Student: A lone tryptophan sits among the helices of this site on the terminase small subunit from Actinomycetes. What does a nanobody need to bind there?

The target sequence is MALAWARAGKVLDERKGRPMTMPYADEDAPLIPMPELKLPALRQAVATVAPSRLPEFFEDLQKAFVRAGDEDSVVPIRMFYRQWGVVVEIERHPGTARRLHAAEQAVNSPDPAVREQAIRAAGEIVRAAHRKVAGGG

The starting nanobody is EVQLLESGGGEVQPGGSLRLSCAASGFIIILYFMHWYRQAPGKQREWVSTISMAGDTSYAESVKGRFTISRDNAKNTLYLQMSSLRAEDTAVYYCARSRFEDDNPDVWGQGTLVTVKP

Folding the sequences together gives this model.
Amino acid sequence: MALAWARAGKVLDERKGRPMTMPYADEDAPLIPMPELKLPALRQAVATVAPSRLPEFFEDLQKAFVRAGDEDSVVPIRMFYRQWGVVVEIERHPGTARRLHAAEQAVNSPDPAVREQAIRAAGEIVRAAHRKVAGGG
Amino acid sequence: EVQLLESGGGEVQPGGSLRLSCAASGFIIILYFMHWYRQAPGKQREWVSTISMAGDTSYAESVKGRFTISRDNAKNTLYLQMSSLRAEDTAVYYCARSRFEDDNPDVWGQGTLVTVKP
């Protein structure tokens, strides 16, 4: 199975220094604050919340750089930042990331109602992340 | 088992309208850039329209104002509403996905033929 939005195999998964059973803790508290949508902060964030996607991140960066040069335009670079900003926004919230991963798995369900619900849930997550990135950016 | 399947092509008179559909399976379309391309006989495949993950749309100049790209997230389906069709719109239409707007798409449909009769 390719990297989902699941755990990255970290040995020390620190819980903000508090017990996991705290009844009032925000169970979807972000792992990191939202980074600036530029290098090196964005790369460091990807390495922290989605390390298995670093090869994809660098491939996309290289393509954006090439296109920017070919087009004499920063637009491909801005789009690269926005795209990976959305990934980081989702992944830095473990509960949200798990729900998106579950939705991606559920699109393979033989049950049409399950597929439709999965697609709706994923859409809500992605739309919210895009709003955060656009509003922060 | 990632697939794209186009439908809705057919024959139409000049000035007519068609709506193409592209059903996606094995992935969720709003996580990607989704595109329509077309290829007329003997011509290179050309870009027609794109919808971004955020819903932003763009169009080739030759179709702007006549074609509308859209999607139905609940049905995981991409659409192309074509209006004011002309003979030069005759082509096989393909839907495609990419991770990046100007990237080469990594998944293509089989295509659906649109014929605008003279």

Tutor: We can follow its substitutions, numbering each chain sequentially, without an antibody scheme. Every structure and every effect on binding here is computed, not measured. The starting design has no reliable placement on the target.

Student: The first candidate combines G26A and F33V in the binder's CDR1 loop with R99Y in CDR3. What happens?

Tutor: It underperforms the start in silico. It adds a methyl group, shrinks an aromatic side chain and removes a positive charge, but neither design docks convincingly, so contacts cannot explain the decline.

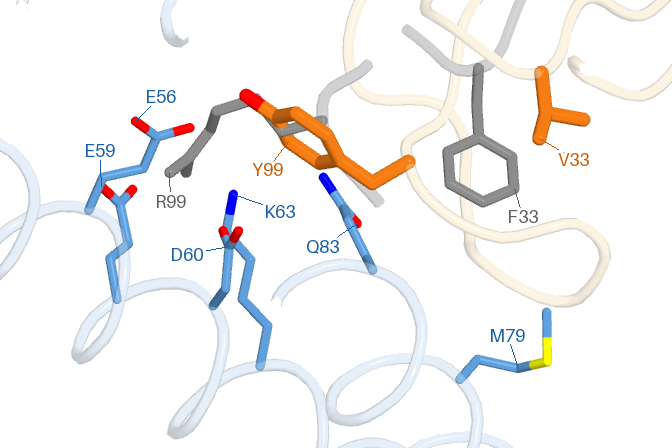
Binder substitutions R99Y and F33V appear with target E56, D60, M79 and Q83, with old side chains gray, new ones orange and target residues blue. Only one of the repeated predictions is pictured each time, with dashes for its possible hydrogen bonds; only those that persist from model to model count as bonds in the text.

Student: What about F27V in CDR1?

Tutor: Predicted affinity is essentially unchanged. The binding position is uncertain with either the ring or the smaller valine, and the start remains the best design so far.

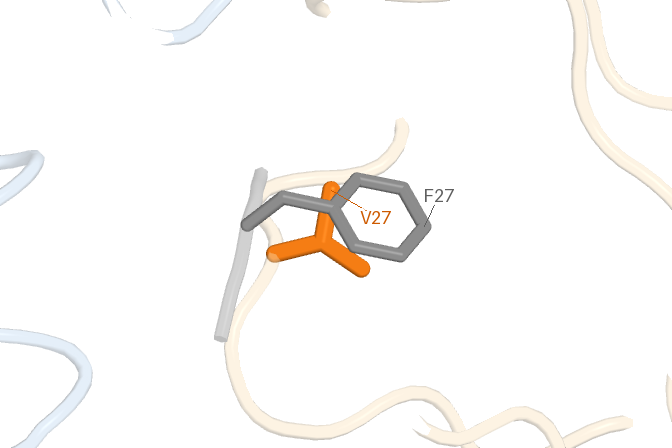
Binder substitution F27V is shown, with no target residue near enough to draw.

Student: And F33W alone?

Tutor: Predicted affinity increases sharply, and this becomes the best design so far. The nanobody now has a well-defined placement, with its W33 resting against target M79 and hydrogen bonding to target Q83. Tryptophan offers a broader ring than phenylalanine and adds an NH donor, which plausibly suits a greasy methionine beside a polar glutamine.

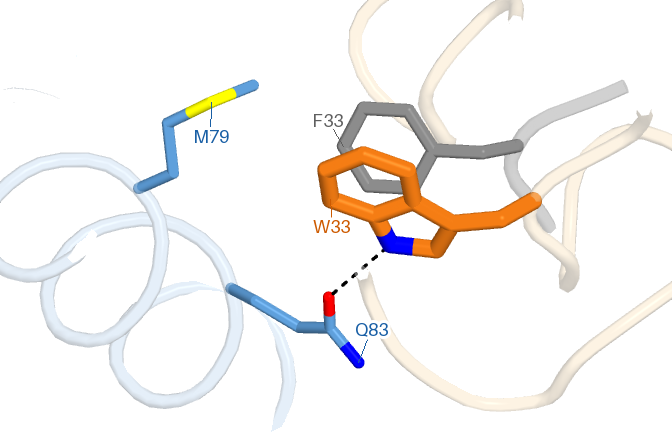
Binder substitution F33W is shown with target M79 and Q83.

Student: With W33 carried forward, what does L31A do in CDR1?

Tutor: It is predicted to destabilize the complex greatly. Binder L31 lies against target L100 and E104, and with alanine the placement becomes unreliable. A methyl group probably cannot cover the surface that leucine reaches.

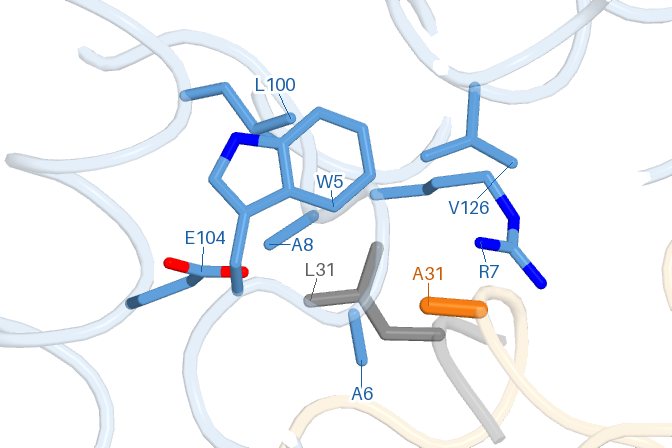
Binder substitution L31A is shown with target residues including L100, E104 and V126.

Student: How about I28L in CDR1 with F100W in CDR3?

Tutor: That candidate is expected to be a much weaker binder. Binder I28 nestles among target A103, E104, V107 and A122, while binder F100 fits against target D60, K63, A64, F80 and Q83. Afterward, no dependable arrangement remains. Altered branching or the bulkier ring could spoil the fit, but their effects cannot be separated.

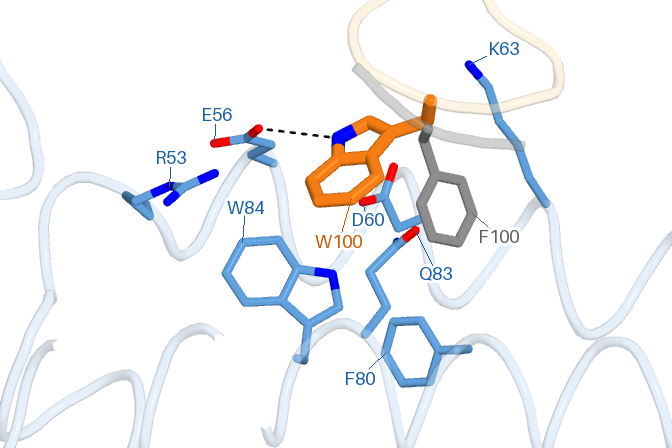
Binder substitution F100W is shown with target residues including D60, K63, F80, Q83 and W84.

Student: What comes of F27D with R97Y, at the base of CDR3?

Tutor: Predicted affinity decreases steeply. Binder F27 only grazes target V107, and binder R97 has no consistent target partner, so direct contacts hardly explain why the docking becomes uncertain. Either residue might help shape its loop.

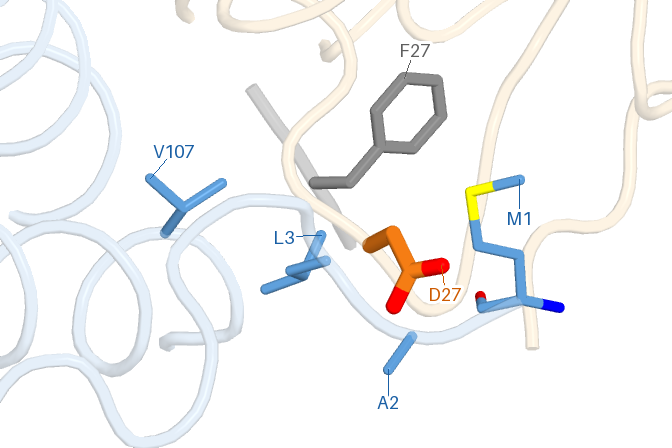
Binder substitution F27D is shown with target M1, A2, L3 and V107.

Student: Suppose CDR3 takes R99S, F100L and E101F together?

Tutor: This underperforms the best design so far in silico. Binder R99 forms salt bridges with target E56, E59 and D60, plus a backbone hydrogen bond to Q83, though it sits near the target's positive R53 and K63. Serine keeps none of these contacts. Binder L100 meets target E56 instead of the phenylalanine's partners, and binder D102 loses its packing against target K63.

There are gains too: binder F101 spreads over target D60, K63, A64, R67, P76 and M79, binder W33 leans on target Q83, and binder A54 makes a backbone hydrogen bond to target H130. The losses apparently outweigh them.

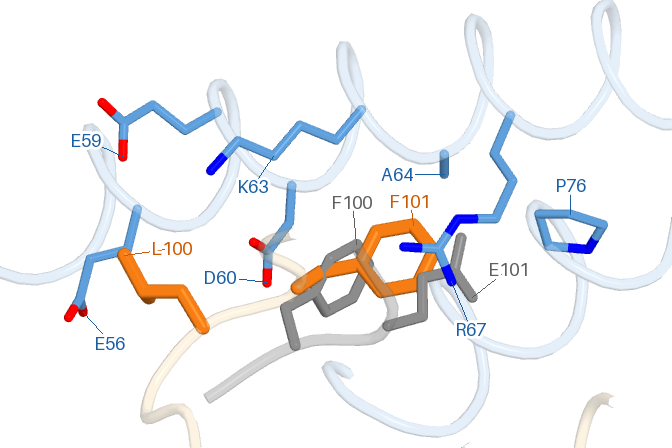
Binder substitutions F100L and E101F are shown with target residues including E56, D60, K63, R67 and P76.

Student: And F100L paired with A54P in CDR2?

Tutor: The pair is predicted to destabilize the complex severely. Binder A54 only brushes target R82 and H130, whereas proline settles against H130. However, binder L100 retains just D60 and Q83 among the ring's target partners. Binder W33 also loses its hydrogen bond, and binder D102 its packing against target K63. Reduced packing, proline's rigid backbone or both could be responsible.

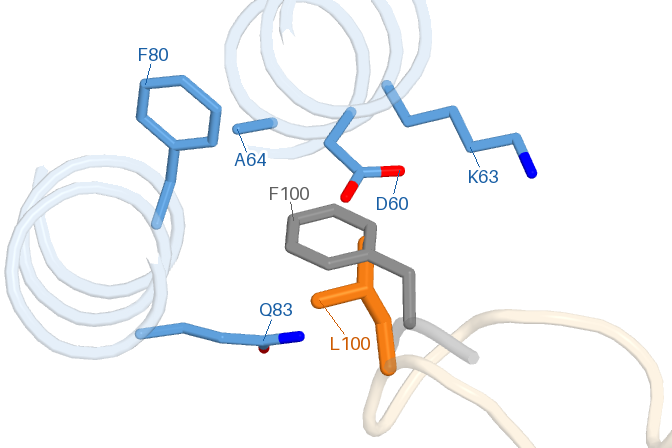
Binder substitution F100L is shown with target D60, K63, A64, F80 and Q83.

Student: What about A54T with R97Y?

Tutor: A much weaker binder is expected. Neither original residue has much contact with the target, so the interface offers little explanation for the loss of a clear placement. R97Y appears in another large decline, which makes it a suspect, but neither candidate isolates it.

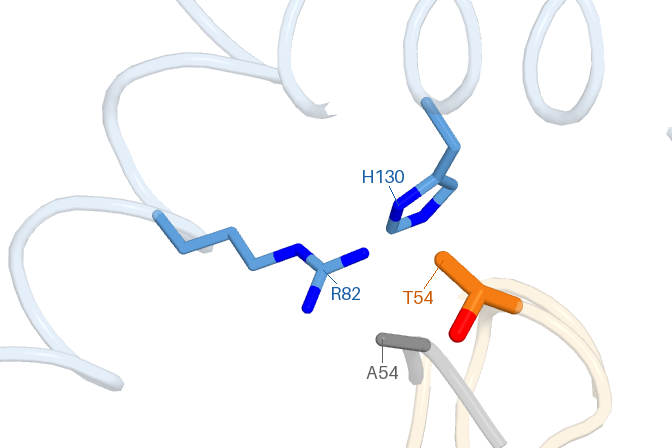
Binder substitution A54T is shown with target R82 and H130.

Student: How do A54S and F100Y fare?

Tutor: They underperform by a wide margin in silico. Binder S54 skims target R82 and H130 just as alanine does. Binder Y100 keeps target D60 and Q83 but gives up K63, A64 and F80, and binder R99 loses its backbone hydrogen bond to target Q83. Tyrosine's hydroxyl may be hard to accommodate, although the serine could contribute.

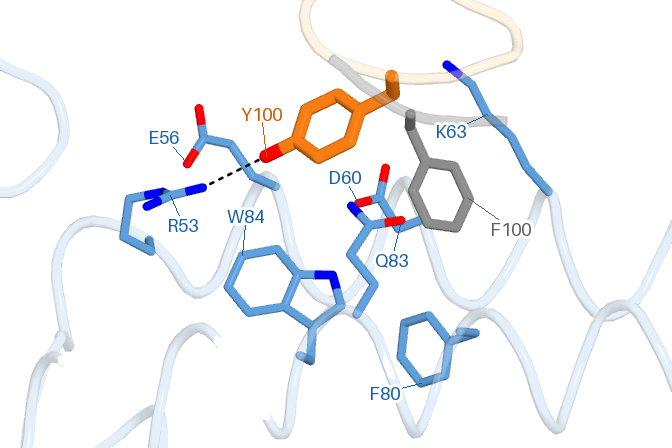
Binder substitution F100Y is shown with target residues including D60, K63, F80 and Q83.

Student: What follows from I30L, W33I and R99H?

Tutor: Predicted affinity decreases greatly, and the nanobody has no trustworthy placement. All of these positions touch the target beforehand: binder I30 lies over target G123 and V126, binder W33 engages M79 and Q83, and binder R99 pairs with the acidic patch. Isoleucine lacks tryptophan's ring and donor, and histidine is shorter than arginine and mostly neutral, so several causes are plausible.

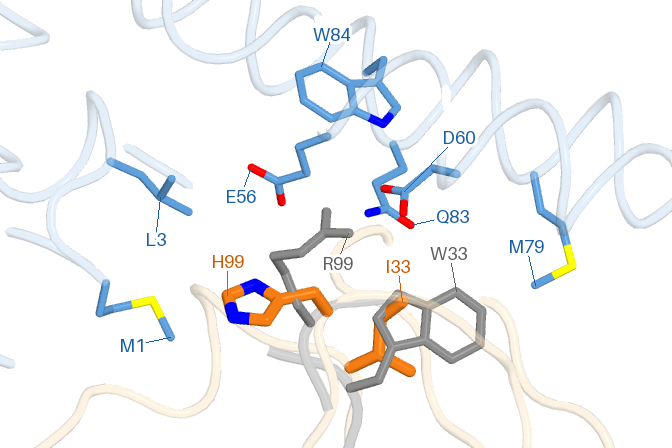
Binder substitutions R99H and W33I are shown with target residues including E56, D60, M79 and Q83.

Student: And F100M by itself?

Tutor: It is expected to make a far weaker binder. Of the ring's target partners, methionine retains only D60, and the backbone hydrogen bond between binder R99 and target Q83 disappears. In this version of the loop, phenylalanine's flat, nonpolar shape seems to fit better than a flexible chain.

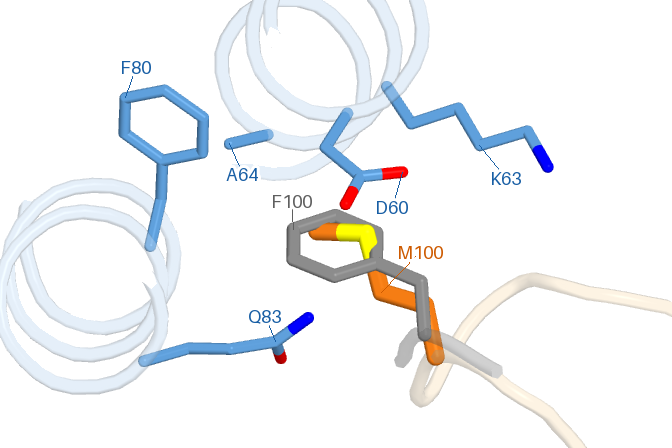
Binder substitution F100M is shown with target D60, K63, A64, F80 and Q83.

Student: What about L31S and Y32F in CDR1, together with F100S?

Tutor: This candidate underperforms heavily in silico, with no convincing docked arrangement. Small polar serines replace binder L31 and F100, probably removing useful hydrophobic packing. Binder Y32 has no persistent target contact, and its share is unknown.

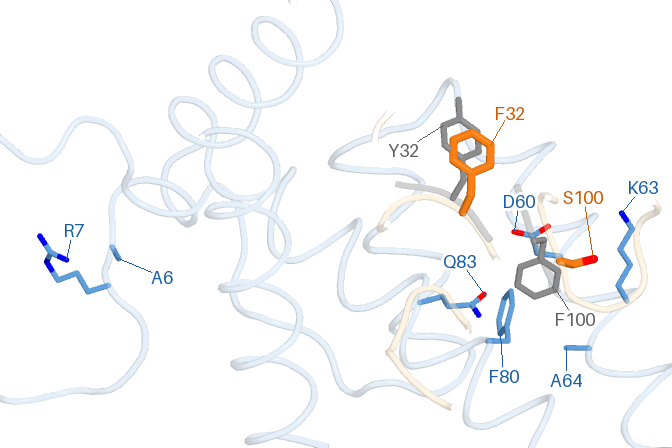
Binder substitutions F100S and Y32F are shown with target residues including A6, R7, D60 and F80.

Student: What do E101F and D103K do in CDR3?

Tutor: They are predicted to stabilize the complex, and both join W33 in the best design so far. Binder E101 touches target R67 and P76, with a backbone hydrogen bond to R67. Phenylalanine gives up that bond but extends the packing to target K63 and A64. Lysine and arginine have long hydrocarbon stems that can support a ring.

Binder position 103 makes no lasting contact either way, though reversing its charge could matter indirectly. The credit belongs to the pair.

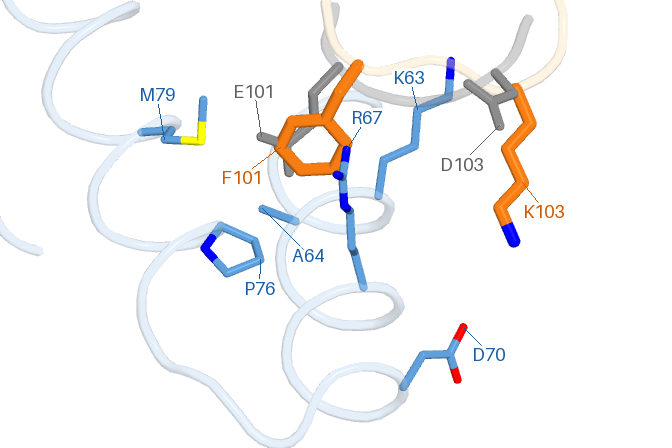
Binder substitutions E101F and D103K are shown with target residues including K63, A64, R67 and P76.

Student: On that background, what about S52D and M53T in CDR2, plus F100M?

Tutor: Predicted affinity increases, and all three are carried forward. Binder D52 lightly touches target M79, as serine does, and also Q83. At binder position 53, packing against target Q83 and V86 gives way to a backbone hydrogen bond with target H130. Binder M100 keeps target D60, F80 and Q83 but loses A64. Meanwhile, binder F101 gains target M79, and binder R99 loses its backbone hydrogen bond to target Q83.

Methionine thus reaches more of the target than when F100M comes alone. The neighboring F101 or the altered CDR2 may position it differently, but this does not show that methionine itself beats phenylalanine.

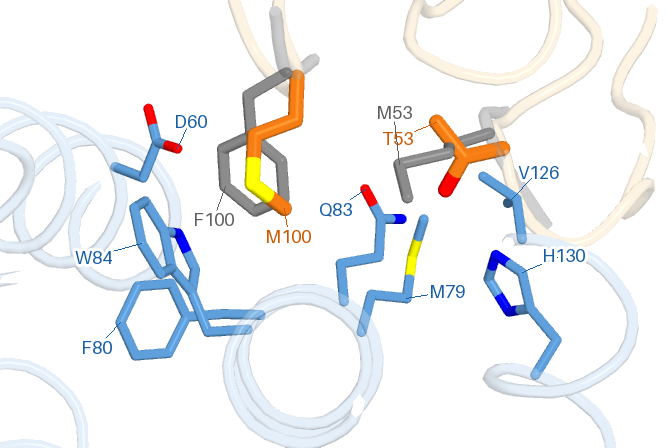
Binder substitutions F100M and M53T are shown with target residues including D60, F80, Q83 and H130.

Student: And G26A on its own?

Tutor: It performs about equally in silico, so the best design so far keeps glycine. Either residue just skirts target V107 and N108. Binder I28 loses target A103, binder M100 loses target F80, and binder W33 loses its hydrogen bond, yet those changes are not reflected in the outcome.

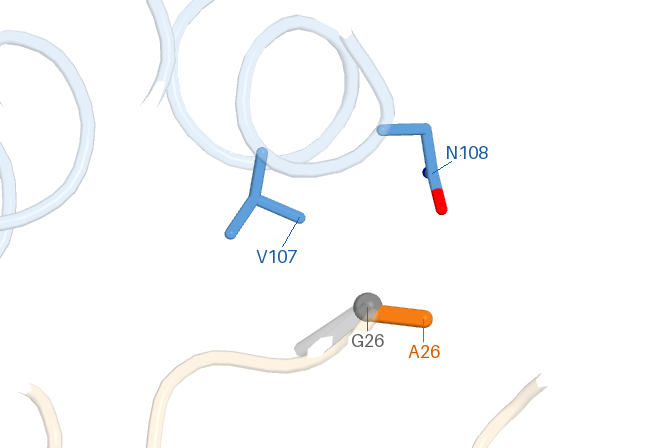
Binder substitution G26A is shown with target V107 and N108.

Student: Which design is best overall?

Tutor: The one carrying F33W, S52D, M53T, F100M, E101F and D103K. It has a confidently modelled interface and is expected to be a far stronger binder than the start.

Its sequence is EVQLLESGGGEVQPGGSLRLSCAASGFIIILYWMHWYRQAPGKQREWVSTIDTAGDTSYAESVKGRFTISRDNAKNTLYLQMSSLRAEDTAVYYCARSRMFDKNPDVWGQGTLVTVKP

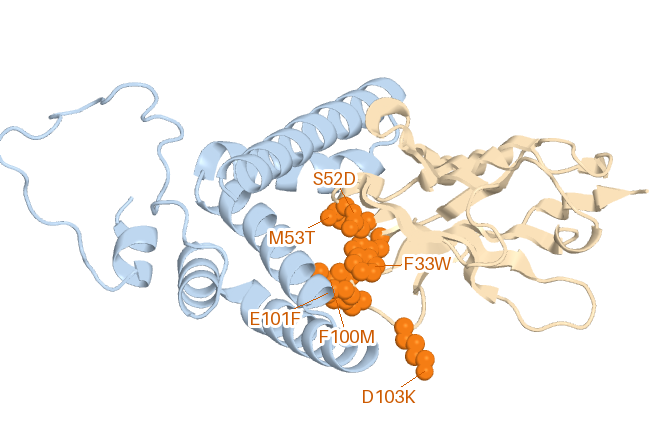
The whole final complex is shown with the target pale blue, the binder pale orange and side chains that differ from the start as orange spheres.

Student: So what does this target want from a binder?

Tutor: In CDR1, the predictions favor tryptophan at 33 against target M79 and Q83, the only gain traced to a single substitution. They also favor keeping the aliphatic I28, I30 and L31 over the target surface around E104, V107 and V126.

In CDR3, they favor a positive R99 facing target E56 and D60, hydrophobic bulk at 100 against target F80, and an aromatic F101 beside target R67 and P76, introduced alongside K103. Around these, binder D102 and D56 form salt bridges with target K63 and R82 respectively, binder T53 and A54 meet target H130, and framework N76 rests on target I119.

The predictions disfavor trimming binder L31. Candidates replacing binder R97 or R99 also fare poorly, though always with other substitutions. At binder position 100, phenylalanine is the safer choice, with methionine favored only in the company of the CDR2 and CDR3 changes.